The binder, a nanobody, covers a mostly helical patch on an Hpt domain-containing protein from Methylophaga sp., where hydrophobic side chains lie among polar and charged ones. All structures and outcomes here come from a structure prediction model, and real binding may differ.

Target: MEKIMDNKMLFDKAQLLGRVDNDTVLVEQLMSLYIKQLSQMIESLKEALVLEDKRQVLSLAHKIKGSSVTICCQLISQKAAEIENHLINDNFNVAFIKDFISQIEHDARQFSSLLKDN

Starting nanobody: QVQLQESGGGLVQAGGSLRLSCAASGYTSYIDIMGWYRQAPGKEREFVAAIIGEDRIKYADSVKGRFTISRDNAKNTVYLQMNSLKPEDTAVYYCAAVSLFGGIHLYWGQGTQVTVSS

Residues are numbered sequentially along each chain, with no antibody numbering scheme. Each round makes one swap in the template, the best design so far.

## Round 1: D32→T

The binder's D32, in CDR1, rests against target L33. Does D32→T give better affinity than the template has?

No, predicted affinity is far poorer. Threonine only grazes target L33, and in CDR3, L100 loses target L30 while I104 loses target R19 and V20. Aspartate may help position the neighboring loop.

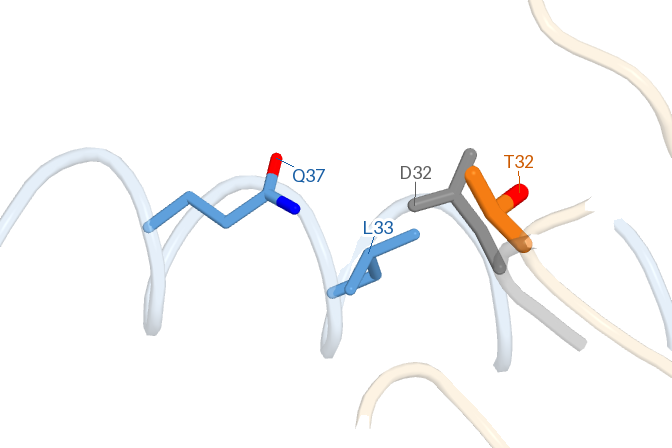
D32→T near target L33 and Q37, with the old side chain gray, the new one orange and target residues blue. Only one of the repeated predictions is pictured each time, with dashes for its possible hydrogen bonds; the discussion ignores those that don't recur across predictions.

## Round 2: G103→K

G103, in CDR3, just brushes target T70. How does G103→K fare against the template?

It fares about equally in the prediction and is not kept. Lysine also just brushes T70, so its length and charge probably find little to engage.

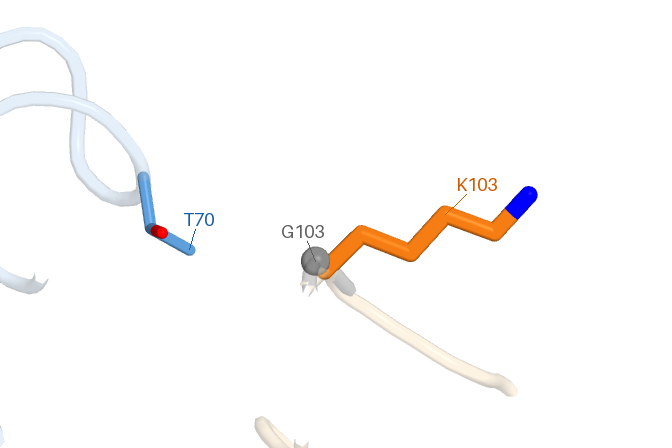
G103→K beside target T70.

## Round 3: L106→Q

L106, in CDR3, lies against target L26. Is L106→Q a good or bad idea for binding?

A good idea: predicted affinity rises, and this becomes the template. Glutamine keeps the L26 contact. Its polar tip may suit a partly exposed spot, though the contacts alone do not explain the gain.

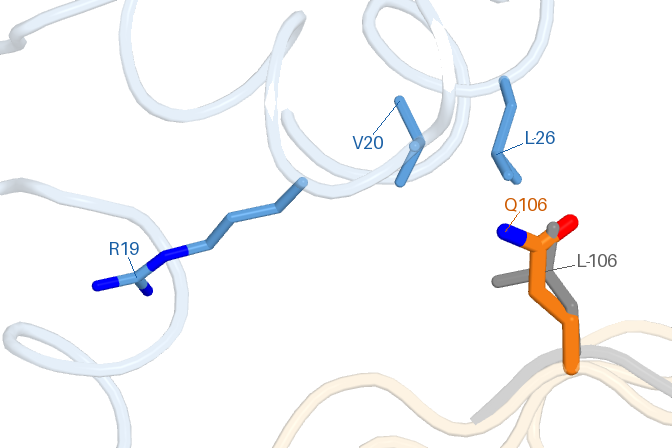
L106→Q with target R19, V20 and L26.

## Round 4: M34→V

M34, in CDR1, has no lasting contact with the target. What does M34→V do to binding?

Predicted binding is essentially unchanged, so the template stays. Valine makes no lasting contact either, and the binder's I104 loses target L30 at little apparent cost. Position 34 probably faces the nanobody's own core.

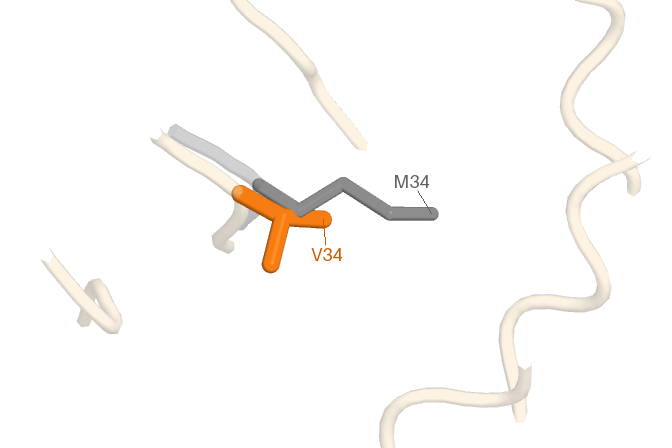
M34→V, with no target residue close enough to draw.

## Round 5: I33→T

I33, in CDR1, sits against target Q29. Does I33→T lose or gain affinity?

Neither, by prediction, and the swap is set aside. The pose shifts, with T33 still touching Q29 and adding a backbone hydrogen bond to it. Binder I51 also forms a backbone hydrogen bond to Q29, I52 meets target E28, and D32 forms a salt bridge with target K36. However, D32 loses target L33 and L100 loses target L30, so polar gains seem to offset lost packing.

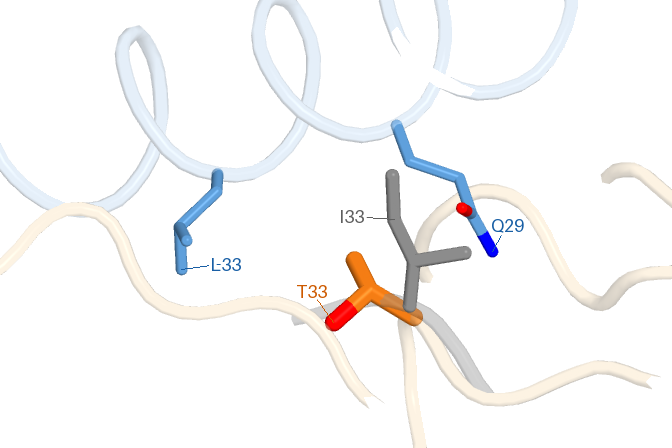
I33→T with target Q29 and L33, the old binder laid onto the new pose.

## Round 6: G53→S

G53, in CDR2, makes glancing contact with target L33. Is G53→S worse at binding than the template?

Yes, it is predicted to be worse. Serine grazes target K36 instead. Elsewhere, binder D32 hydrogen-bonds to target Q37, R56 hydrogen-bonds to the backbone of target S32, and L100 reaches target I71. These additions do not explain the decline; perhaps the loop needs glycine's conformational freedom.

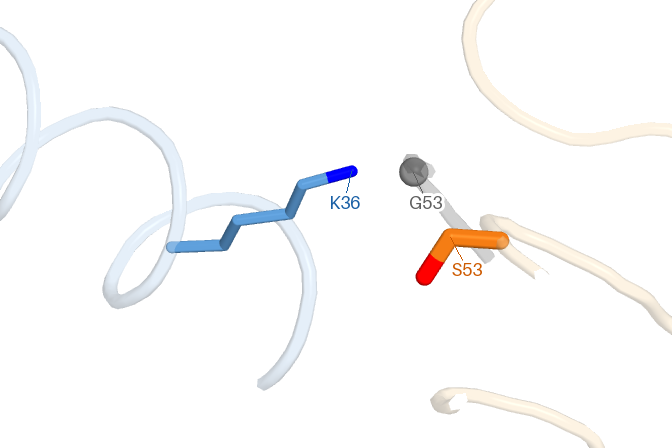
G53→S near target K36, the old binder laid onto the new pose.

## Round 7: I52→T

I52, in CDR2, nestles against target Q29 and L33. Does I52→T improve on the template's affinity?

No, computed affinity is far poorer. Threonine holds no stable contact with the target. It is branched like isoleucine but shorter and more polar, so reach and hydrophobic surface probably matter here.

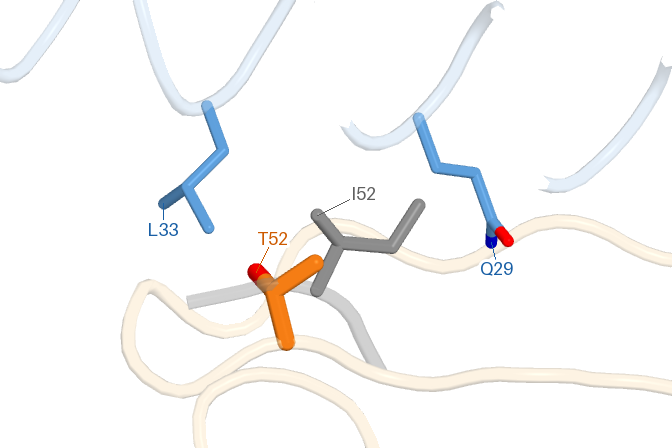
I52→T with target Q29 and L33.

## Round 8: V98→F

V98, in CDR3, touches target L26. How does V98→F compare with the template?

It fares about equally in the model, and valine stays. Phenylalanine keeps L26, while binder I33 gains target L30 and L100 gains target Y34 and I71. Binder I104 loses target V20, so the ring seems to redistribute packing without improving it.

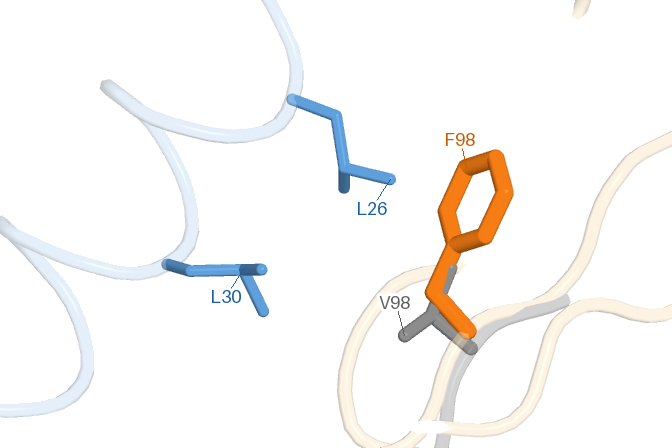
V98→F with target L26 and L30.

## Round 9: D32→W

The template's D32 leans on target L33. Would D32→W help or hurt binding?

It hurts; predicted binding drops. Tryptophan touches both L33 and Q37 on the target, and target L30 gains binder I33 but loses L100. Extra surface apparently cannot replace what aspartate supplies.

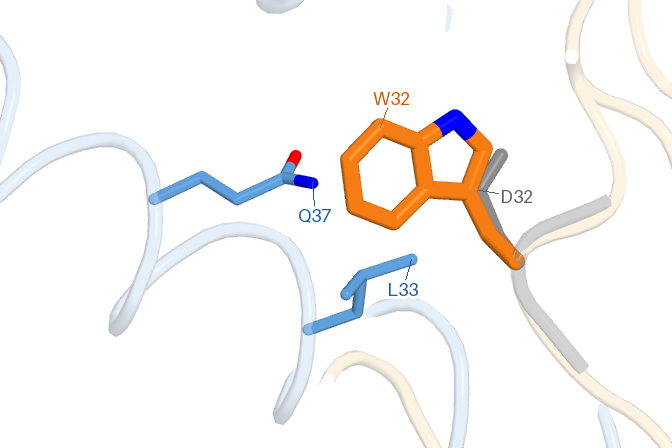
D32→W with target L33 and Q37.

## Round 10: I104→N

I104, in CDR3, fits against target R19, V20, L30 and T70. What consequence does I104→N have?

Predicted binding becomes much weaker. The model cannot place the binder reliably, so no new contacts can be described. A polar amide probably makes a poor partner for the hydrophobic V20 and L30.

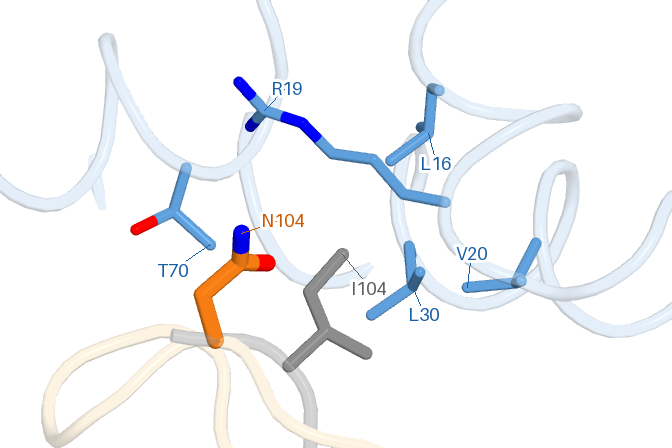
I104→N with target L16, R19, V20, L30 and T70.

## Round 11: D32→V

Position 32 still holds aspartate, in contact with target L33. Does D32→V gain or lose affinity?

It loses predicted affinity. Valine keeps target L33, but binder L100 loses target L30, as with threonine and tryptophan. All three remove a negative charge, which may matter near target K36, and all three disturb CDR3's contacts.

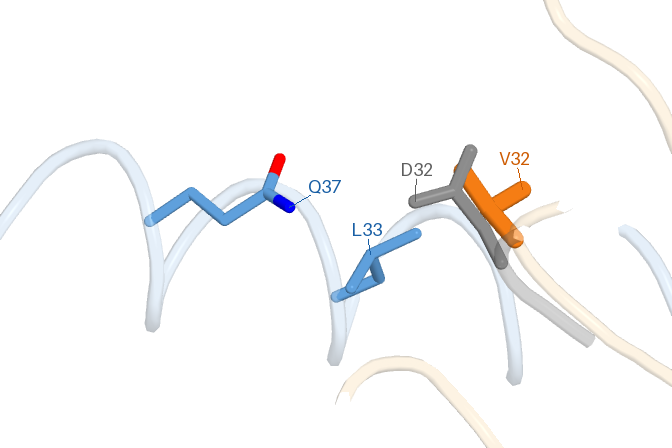
D32→V with target L33 and Q37.

## Round 12: L100→V

L100, in CDR3, presses against target L30 and L33. Is L100→V a worse binder than the template?

No, it is predicted to be better and becomes the template. Valine keeps L33 and gives up L30, so that contact is not essential in itself. A compact hydrophobic side chain may let the loop settle more comfortably.

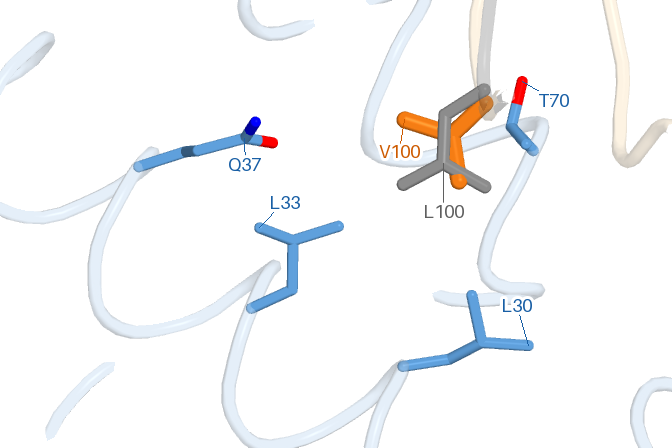
L100→V with target L30, L33, Q37 and T70.

## Round 13: I104→F

In this template, I104 contacts target V20, L30 and T70. Does I104→F give better affinity?

No, modelled affinity is far poorer. The ring keeps V20 and L30 but trades T70 for target L26. Binder Q106 loses L26, and V100 picks up T70. Hydrophobicity alone seems insufficient, since the bulkier ring may crowd its neighbors.

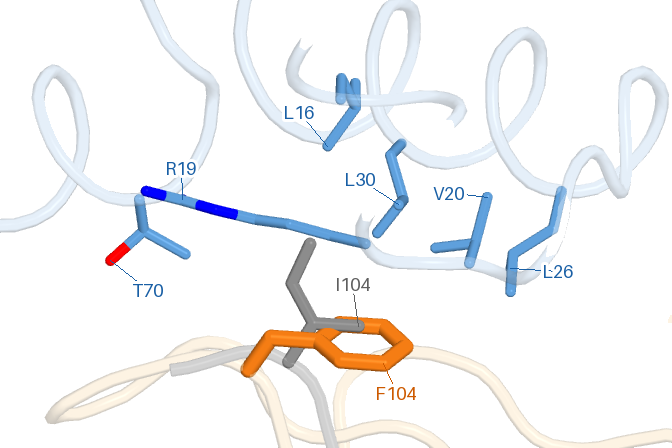
I104→F with target L16, R19, V20, L26, L30 and T70.

## Round 14: V100→A

The binder's V100 rests against target L33. How does V100→A fare?

It fares worse in the prediction. Alanine loses target L33 and only skims target T70, although binder I33 gains target L30. With valine ahead of both leucine and alanine, this site appears to prefer an intermediate size.

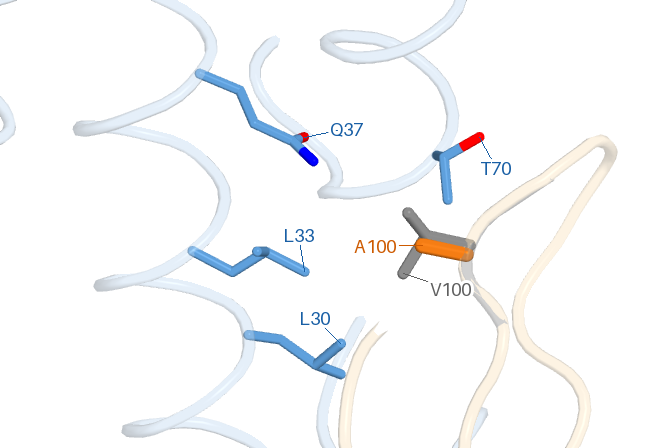
V100→A with target L30, L33, Q37 and T70.

## Round 15: I33→L

The binder's I33 now touches target Q29 and L33. Is I33→L a good or bad idea?

A bad idea, as predicted binding drops. The new leucine keeps Q29 but loses target L33. Isoleucine and the tolerated threonine both branch next to the backbone, while leucine branches farther out, so shape may be the difference.

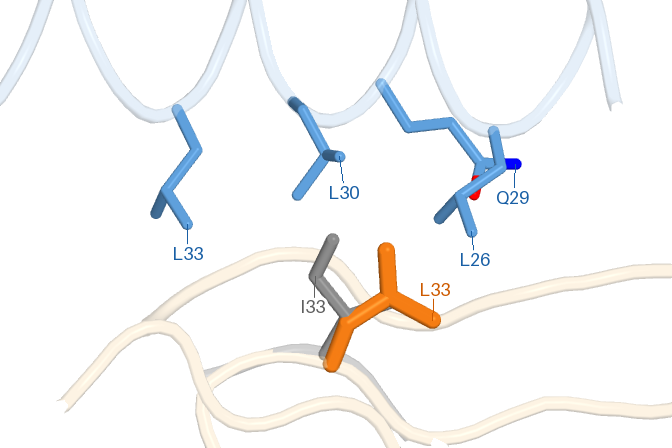
I33→L with target L26, Q29, L30 and L33.

## Round 16: I104→R

I104 sits among target V20, L30 and T70. What effect does I104→R have on binding?

Binding is expected to become much weaker, and no trustworthy pose emerges. A long, charged side chain is probably hard to bury here, especially near the like charge of target R19.

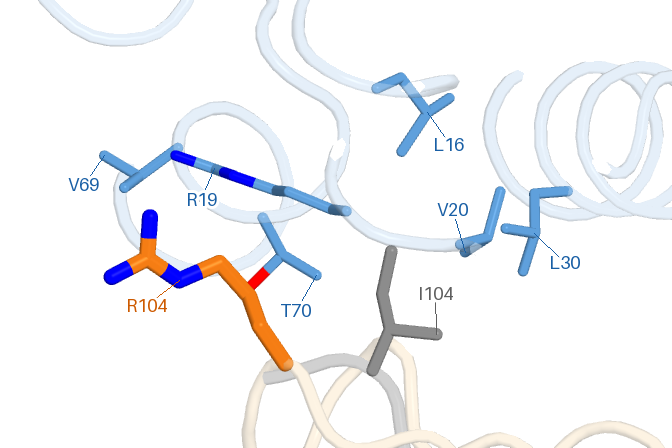
I104→R with target L16, R19, V20, L30, V69 and T70.

## Round 17: I104→G

The template's I104 still spans target V20, L30 and T70. Does I104→G lose or gain affinity?

It loses a great deal of predicted affinity, and the binder's placement is again uncertain. Removing the side chain presumably leaves the patch unfilled and loosens the loop. Together, the swaps here suggest that both isoleucine's shape and its hydrophobicity matter.

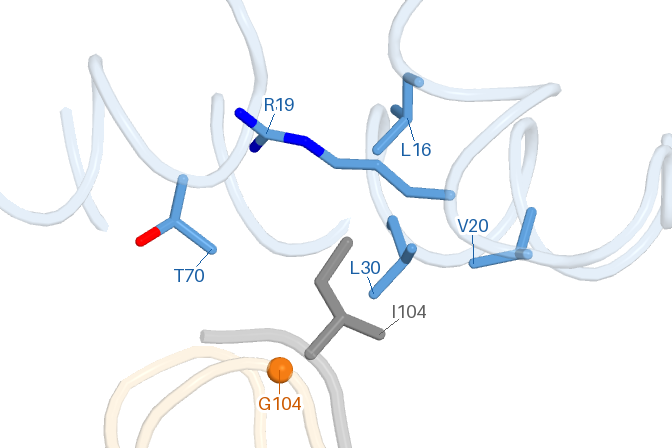
I104→G with target L16, R19, V20, L30 and T70.

## Round 18: R56→T

R56, in CDR2, hydrogen-bonds to target S32. Is R56→T worse at binding than the template?

No, it is predicted to be roughly equivalent, and the template stays. Threonine hydrogen-bonds to target K36 instead, while the binder's framework Y37 loses its hydrogen bond to target D23. This polar edge seems to accept alternative pairings.

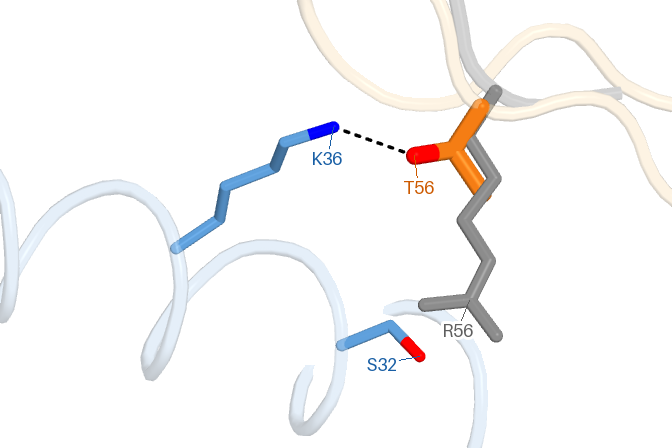
R56→T with target S32 and K36.

## Round 19: K58→D

K58, in CDR2, has only a faint contact with target N118. Does K58→D give better affinity than the template has?

Yes, predicted affinity is better, and the swap is kept. Aspartate hydrogen-bonds to target Q29, and binder Y37 gains packing against target D23. The short carboxylate seems well placed to accept a bond from the glutamine's amide.

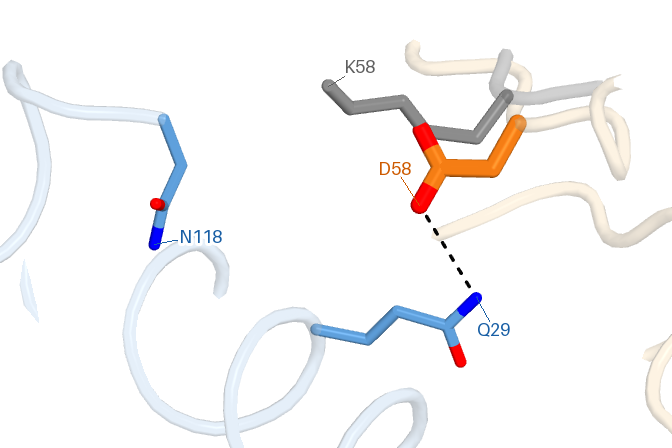
K58→D with target Q29 and N118.

## What the target wants

The best design carries L106→Q, L100→V and K58→D. It is predicted to bind far better than the starting nanobody, with a confidently modelled interface.

Final nanobody: QVQLQESGGGLVQAGGSLRLSCAASGYTSYIDIMGWYRQAPGKEREFVAAIIGEDRIDYADSVKGRFTISRDNAKNTVYLQMNSLKPEDTAVYYCAAVSVFGGIHQYWGQGTQVTVSS

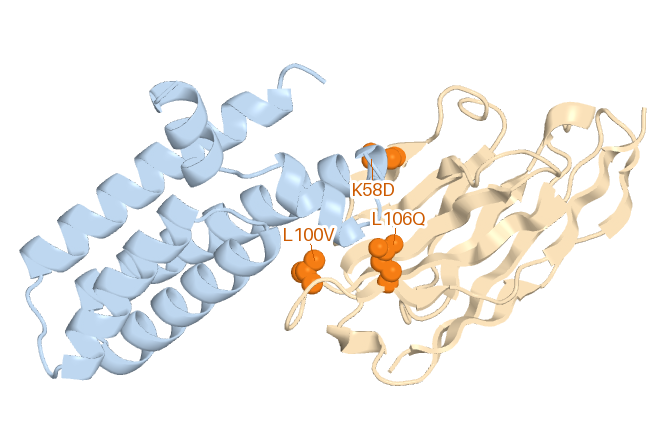
The final complex, with the target pale blue, the binder pale orange and side chains that differ from the start shown as orange spheres.

The predictions favor branched hydrophobic side chains of the right size at the center. Binder I104, against target V20, L30 and T70, tolerates none of the replacements tried, and I52, against target Q29 and L33, is similarly sensitive to threonine. Position 100 does best with valine against target L33, and position 33 prefers isoleucine or threonine against target Q29. Target L26 is covered by binder V98, where phenylalanine is also tolerated, and by position 106, where glutamine beats leucine.

Around this center, the predictions favor aspartate at binder positions 32 and 58, the latter bonding to target Q29. In the final model, binder D55 pairs with target K36, and framework residues Y37 and F47 meet target D23 and V25 respectively, though none of these binder residues is tested by a swap. Positions 34, 56 and 103 each accept the one alternative tried.

The changes to avoid, by these predictions, are polar, charged, aromatic or absent side chains at binder position 104, threonine at 52, alanine at 100, leucine at 33, serine at 53, and threonine, valine or tryptophan at 32.